# Side-chain substitutions in a minibinder against a Paenibacillus ParB N-terminal domain-containing protein

Target sequence: MEDEVINFDPTQSKFAYMLSKYDCFRKLTGKCSLTLNEDEYNHYAAKEKLNSKDTYEFFEDNSVHYCRLLANSMIEKGIKKPVSINPFSCGHFAFTDGQHRTCIAKTIGLKEVPAYIGEAWECECRVCHFKKTNPIFAIRHIFGKTKEFIR

Starting binder, 94 residues: PSLAEIELEAVFKKSGKALLKVLIDAGGNLDAGKTQSQISEVAFQLAKDFNAVADKNNLTADEVEIILRKIGKEEGPKDPGVKILMQMVFAIIQ

This is the structural model for those sequences.
Amino acid sequence: MEDEVINFDPTQSKFAYMLSKYDCFRKLTGKCSLTLNEDEYNHYAAKEKLNSKDTYEFFEDNSVHYCRLLANSMIEKGIKKPVSINPFSCGHFAFTDGQHRTCIAKTIGLKEVPAYIGEAWECECRVCHFKKTNPIFAIRHIFGKTKEFIR
Amino acid sequence: PSLAEIELEAVFKKSGKALLKVLIDAGGNLDAGKTQSQISEVAFQLAKDFNAVADKNNLTADEVEIILRKIGKEEGPKDPGVKILMQMVFAIIQ
């Protein structure tokens, strides 16, 4: 049975991410690299040199450069590898692959992202489950102190 | 103050009152399983209420934290429930 790729509009859905300060500039610093103004960007870029031939693969996932270069690649070359997502009973999607690309697409407003959409799960996503069963997680989550979040 | 600030203040005062009652009823015996369950229920209800206000007003986690710190600074000295709830919340999130 062949896998089907569909064009999916991620701006109309919410996703359960698992991104820590080791995987995401926003989780590391408090502000998404895509939303930095020129002065903010220059502050971080002074600490981590960007050469004209560098691609996003050269940088760590939490670098100021990673998502910015990946977004440019997505705009210029399209999204070649589909994201892989499953819907959950809470109405959120979760990822097998493609957290950064989906987050970027939502942030910059891309309405067509190629996706493999897997089987719907009858359980809630990890975030919704932990919010109901773990009071420490429930408090930490509202303050953005967990790697798991909905966006 | 914004609508979001007014609503979050109301939520925090409600949960602070609930937490204070649990602690007073416990009489210093915080290790009892019933007391721990009651504290957990306060934490769950606080998180539920805060998420509802944050969602309604499209607040980020940072904006919620800023507002909460303002409420704690202004109301904590006046309201022992708010003071104790702030202590619990910041112990959890640090």
């Amino acid at each position: 049975m062949e896998d089907e790729v569909i064009n999916f509009d991620p701006t109309q859905s919410k996703f359960a991410y698992m991104l820590s300060k080791y995987d995401c500039f926003r989780k590391l610093t408090g502000k998404c690299s895509l939303t930095l103004n020129e002065d903010e960007y220059n502050h971080y870029a002074a600490k981590e040199k960007l050469n004209s031939k560098d691609t996003y693969e050269f940088f760590e996932d939490n670098s100021v450069h990673y998502c910015r270069l990946l977004a440019n690649s997505m705009i210029e070359k399209g999204i070649k590898k589909p994201v892989s997502i499953n819907p959950f009973s809470c109405g959120h999607f979760a990822f097998t692959d493609g957290q950064h690309r989906t987050c970027i697409a939502k942030t910059i407003g891309l309405k067509e992202v190629p996706a493999y959409i897997g089987e719907a799960w009858e359980c809630e996503c990890r975030v919704c489950h932990f919010k109901k069963t773990n009071p420490i997680f429930a408090i930490r989550h509202i303050f953005g102190k967990t790697k798991e979040f909905i966006r | 103050p914004s609508l979001a600030e007014i609503e979050l203040e109301a939520v925090f005062k409600k949960s602070g009152k609930a937490l204070l009652k649990v602690l007073i009823d416990a009489g210093g015996n915080l290790d009892a399983g019933k007391t721990q369950s009651q504290i957990s229920e306060v934490a769950f209800q606080l998180a539920k209420d805060f998420n509802a206000v944050a969602d309604k007003n499209n607040l980020t986690a940072d904006e919620v934290e800023i507002i909460l710190r303002k409420i704690g600074k202004e109301e904590g000295p006046k309201d022992p429930g708010v003071k104790i709830l702030m202590q619990m919340v910041f112990a959890i999130i640090q």

The site on this Paenibacillus protein centres on a largely helical stretch from Lys131 to Lys145, where hydrophobic side chains lie among positively charged ones. All structures and binding changes described here are a computational model's predictions, not experimental observations.

Each round modifies the baseline, the best design so far.

## Round 1: Ala43Leu + Ala61Trp

What happens when two binder alanines grow larger?

Result: The design ranks better and becomes the baseline. On helix 2, Leu43 rests against target Pro135 and Ile139, which alanine only grazes. On helix 3, Trp61 reaches beyond target Phe143 to Arg26, Lys27, Gly144 and Phe149. Extra nonpolar burial probably helps, though neither substitution is tested alone.

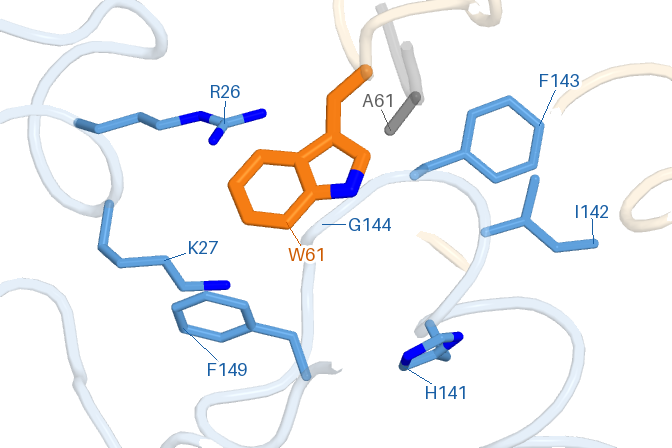
Ala61Trp near target Arg26, Lys27 and Phe143, with the old side chain gray, the new one orange and target residues blue. These views use one predicted model apiece and draw its polar contacts as dashes; a bond that most other predictions lack is treated as absent in the text.

## Round 2: Phe44Ser + Trp61Pro

How does the binder fare without these two aromatics?

Result: It ranks about the same, so the baseline stays. Ser44 gives up most of phenylalanine's contact with target Lys132 through Pro135, while Pro61 retains only target Phe143 and Gly144. New contacts from other binder residues to target Ile142 and Phe143 may compensate.

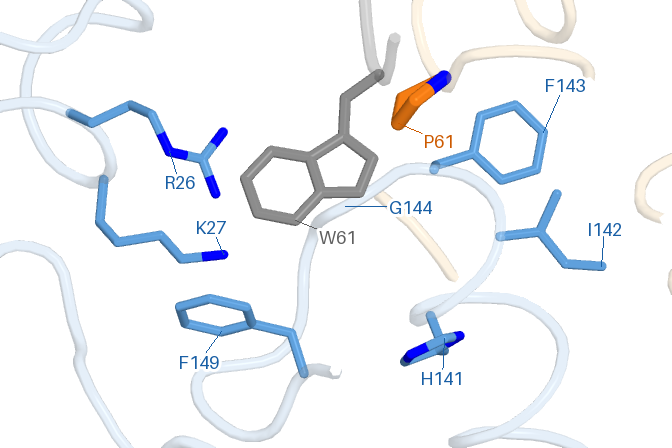
Trp61Pro beside target Phe143, Gly144 and Phe149.

## Round 3: Ala47Phe + Gln94Glu

What do a ring on helix 2 and a terminal glutamate do?

Result: They are predicted to weaken binding and are dropped. Phe47 extends from target Ala138 to Ile139 and Ile142, but neighbouring binder residues lose contacts there, suggesting crowding. Glu94 also loses the backbone hydrogen bond to target Arg140, so either substitution could be responsible.

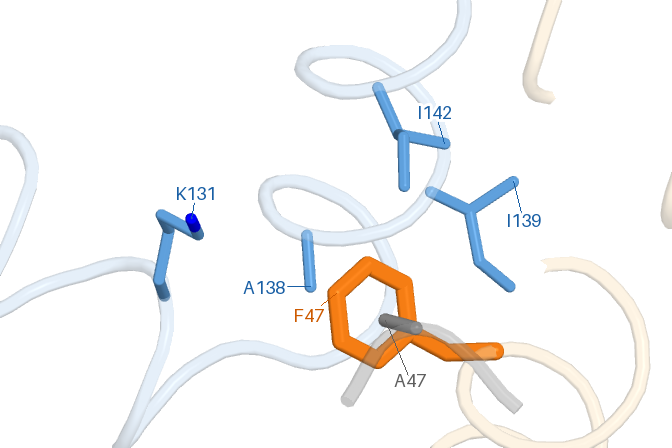
Ala47Phe among target Ala138, Ile139 and Ile142.

## Round 4: Ala47Met + Asp62Leu + Val89Trp

What follows from adding hydrophobic bulk on three helices?

Result: The variant scores far below the baseline and is set aside. Beforehand, Ala47 meets target Ala138, Asp62 brushes target Gly30, and Val89 touches target Phe143. The new complex cannot be modelled reliably, so contacts offer no explanation.

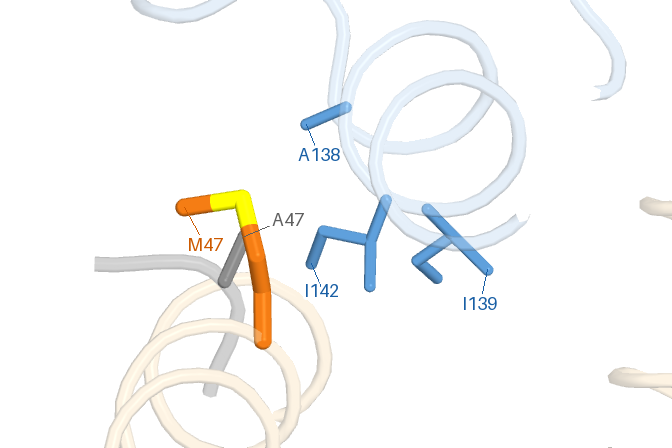
Ala47Met with target Ala138, Ile139 and Ile142.

## Round 5: Val89Ala

Does trimming this helix 4 side chain matter?

Result: The design ranks far worse, and valine stays. Alanine still touches target Phe143, so the contacts do not explain the drop. Valine's two extra carbons may fill space at the interface or support the binder's fold.

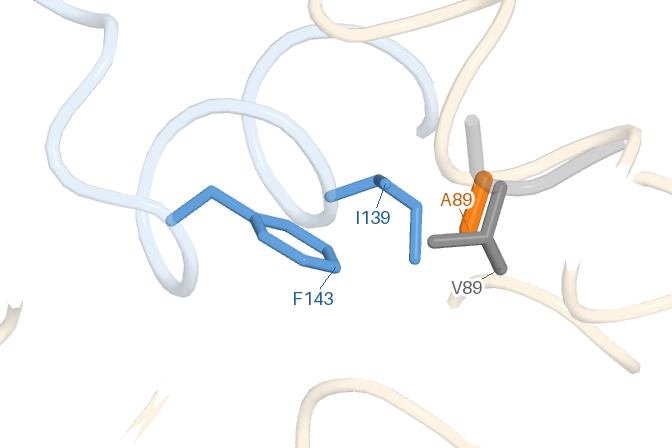
Val89Ala near target Ile139 and Phe143.

## Round 6: Trp61Gln + Asp62Asn

How do two amides perform on helix 3?

Result: Predicted binding is essentially unchanged, and neither is kept. Gln61 holds only target Phe143 and Gly144, and Asn62 loses a faint contact with target Gly30. Tryptophan's wider reach seems dispensable, which hints that Leu43 contributes to the gain in round 1.

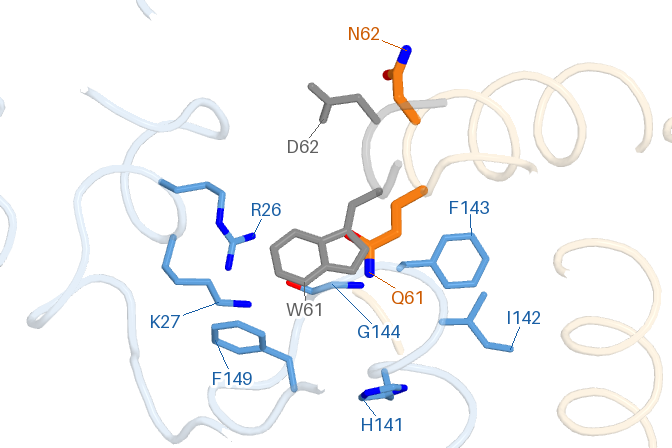
Trp61Gln + Asp62Asn beside target Arg26, Phe143 and Gly144.

## Round 7: Phe44Asp + Phe50Ile

What if helix 2 exchanges two phenylalanines for an acid and a branched chain?

Result: Binding is predicted to weaken sharply, so the baseline stands. Asp44 merely skims the surface that phenylalanine covers, Ile50 still meets target Ile142, and binder Leu43 loses target Pro135. Since Ser44 is tolerated in round 2, the cost may lie in placing a charge here or in losing the ring at 50.

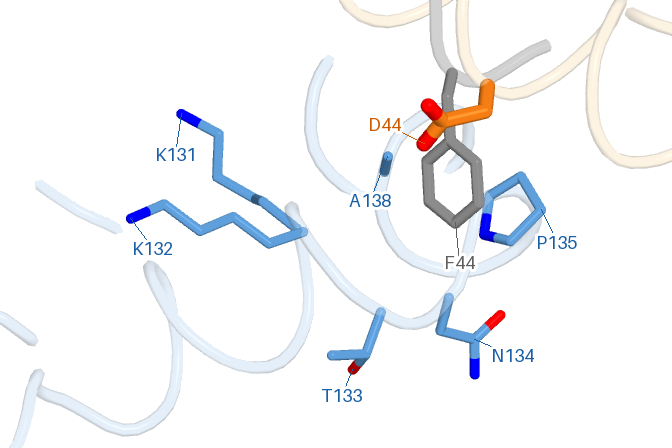
Phe44Asp facing target Lys131, Lys132 and Pro135.

## Round 8: Leu68Val

What does a shorter hydrophobic residue on helix 3 do?

Result: It scores above the baseline and is carried forward. Both side chains touch target Phe143. Meanwhile, binder Ile93 gains contact with target Arg140, and binder Gln94 loses its hydrogen bond to that residue. Valine may let the helices settle more comfortably, but the contacts give no clear cause.

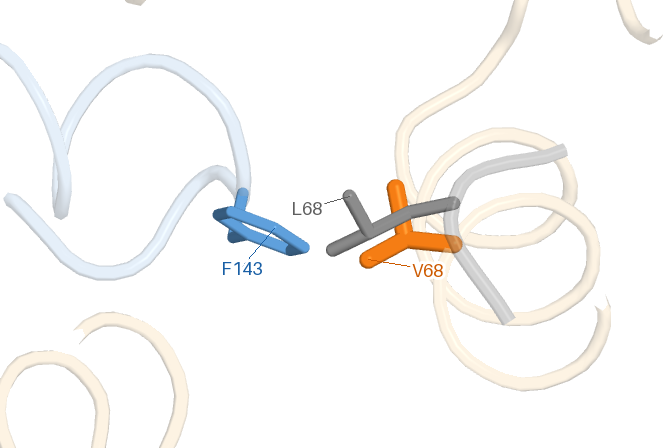
Leu68Val next to target Phe143.

## Round 9: Asp62Glu

Does the length of this acid matter?

Result: The ranking holds about level, and aspartate stays. Glu62 loses the slight touch on target Gly30, while binder Gln94 regains its hydrogen bond to target Arg140. Neither contact appears decisive.

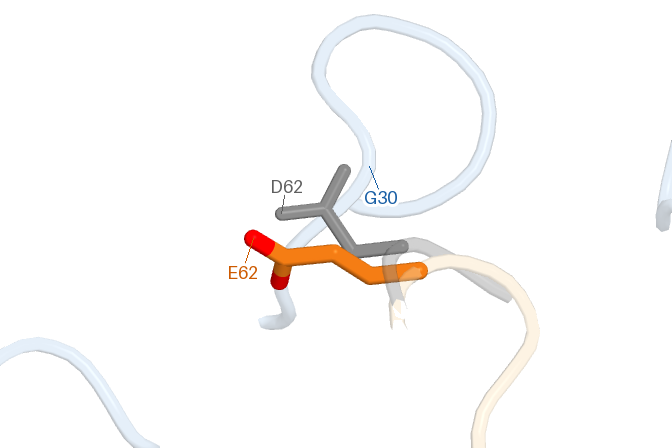
Asp62Glu near target Gly30.

## Round 10: Ile93Arg

How does a positive charge fare at the end of helix 4?

Result: It ranks far worse and is discarded. Arg93 keeps target Phe143 but loses isoleucine's packing and backbone hydrogen bond with target Arg140. Repulsion between the two arginines is a plausible cause.

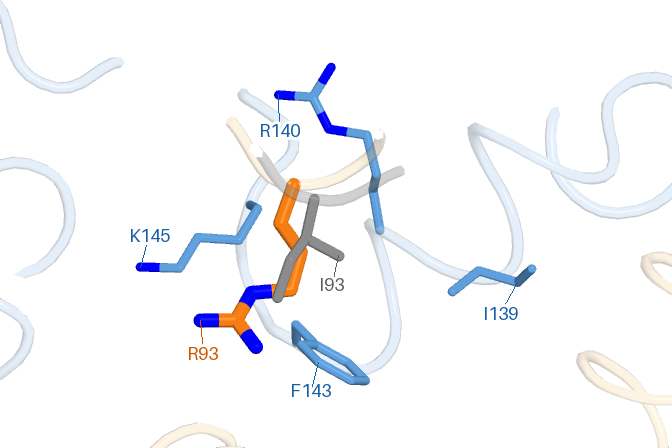
Ile93Arg among target Arg140, Phe143 and Lys145.

## Round 11: Ala54Lys + Asp62Glu

What if a helix 2 lysine accompanies the longer acid?

Result: The pair roughly ties with the baseline and is not kept. Lys54 just reaches target Ile142, where alanine has no lasting contact, and Glu62 grazes target Gly30 as aspartate does. Both positions seem peripheral.

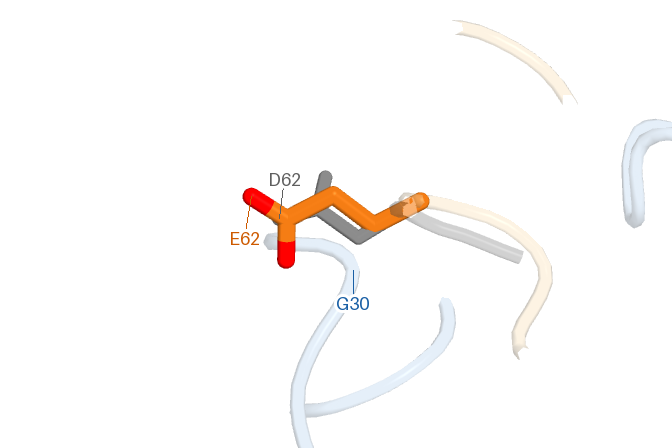
Asp62Glu alongside target Gly30.

## Round 12: Phe44Ser + Trp61Pro + Asp62Glu

How do the substitutions of rounds 2 and 9 combine?

Result: Predicted binding hardly moves, and the baseline remains. Ser44 and Pro61 again cover less of the target than the aromatics, and Glu62 makes no stable contact. Binder Asn51 gains a hydrogen bond to target Lys131 and contact with target Ile142, possibly offsetting the losses.

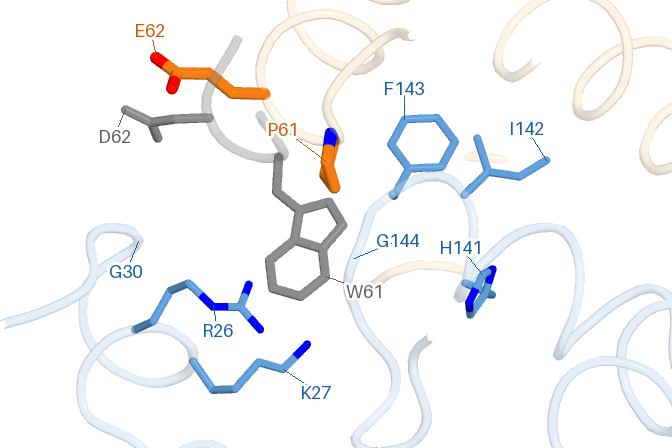
Trp61Pro + Asp62Glu near target Gly30, Phe143 and Gly144.

## Round 13: Gly33Pro + Asn51Glu + Ala54Lys

What do a proline and two charges bring to helix 2?

Result: They are predicted to strengthen binding, and all three enter the baseline. Where asparagine only brushes target Lys131 and Ile142, Glu51 forms a salt bridge with the first and lies against the second. Lys54 grazes target Ile142, and position 33 stays off the interface. Packing also shifts, with target Phe143 gaining binder Phe50 and Glu65 but losing Val89. Charge pairing is a likely contributor, though Glu51 is not tested alone.

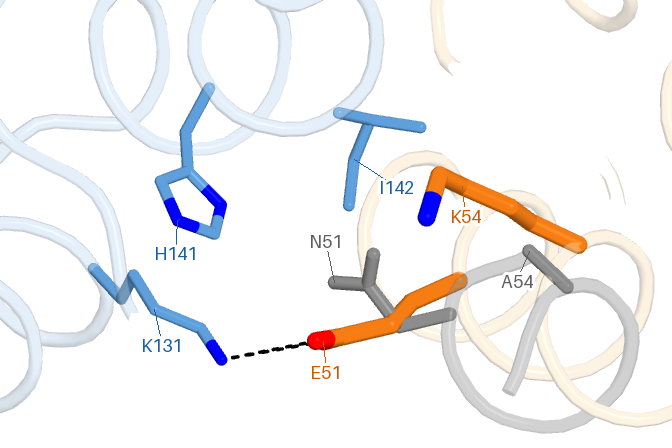
Asn51Glu + Ala54Lys with target Lys131, His141 and Ile142.

## Round 14: Leu43Met

How does an unbranched side chain compare here?

Result: It ranks about equally, so leucine stays. Met43 keeps target Ile139 but lets go of Pro135, suggesting that either hydrophobic residue covers this patch adequately.

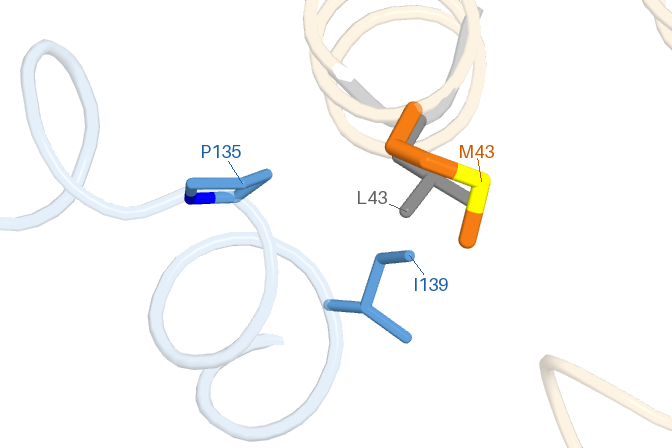
Leu43Met beside target Pro135 and Ile139.

## Round 15: Asp62Thr

What changes when a hydroxyl replaces the acid?

Result: The variant scores about level with the baseline and is not adopted. Thr62 turns a glancing contact with target Gly30 into a hydrogen bond to its backbone, which may simply replace a bond to water.

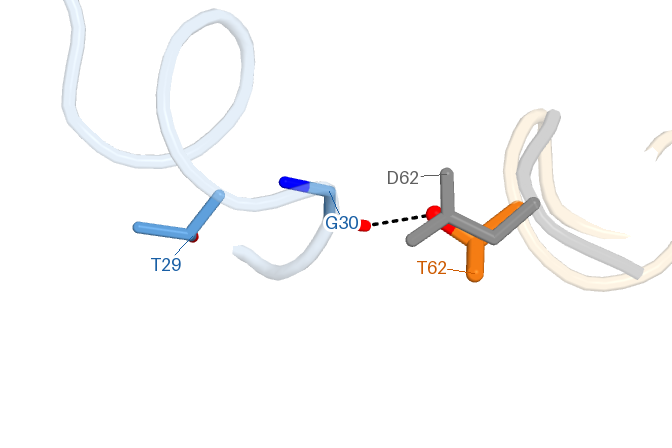
Asp62Thr near target Thr29 and Gly30.

## Which design ranks highest?

The round 13 design, carrying Gly33Pro + Ala43Leu + Asn51Glu + Ala54Lys + Ala61Trp + Leu68Val, ranks far better than the start, and its interface is predicted with confidence.

Final sequence: PSLAEIELEAVFKKSGKALLKVLIDAGGNLDAPKTQSQISEVLFQLAKDFEAVKDKNNLTWDEVEIIVRKIGKEEGPKDPGVKILMQMVFAIIQ

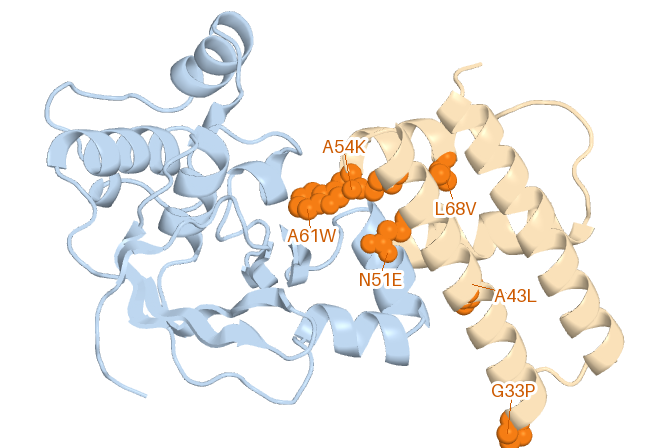
The final complex, with the target pale blue, the binder pale orange and side chains that differ from the start as orange spheres.

## What does this target want from a binder?

The predictions favor hydrophobic cover over target Pro135, Ile139, Ile142 and Phe143. The binder supplies it with leucine or methionine at 43, Ala47, Phe50, valine rather than leucine at 68, and isoleucines at 92 and 93. Valine is strongly preferred to alanine at 89, even though it lacks a firm target contact in the final model. Around this core, binder Glu51 and Glu65 pair with target Lys131 and Lys145, and binder Ile92 makes a backbone hydrogen bond to target Arg140.

Binder Phe44 and Trp61 make broad contacts yet can be replaced together, and position 62 accepts several polar residues. The predictions argue against arginine at 93 and, less certainly because they appear only in combinations, against bulky residues at 47 or 89, aspartate at 44 and isoleucine at 50.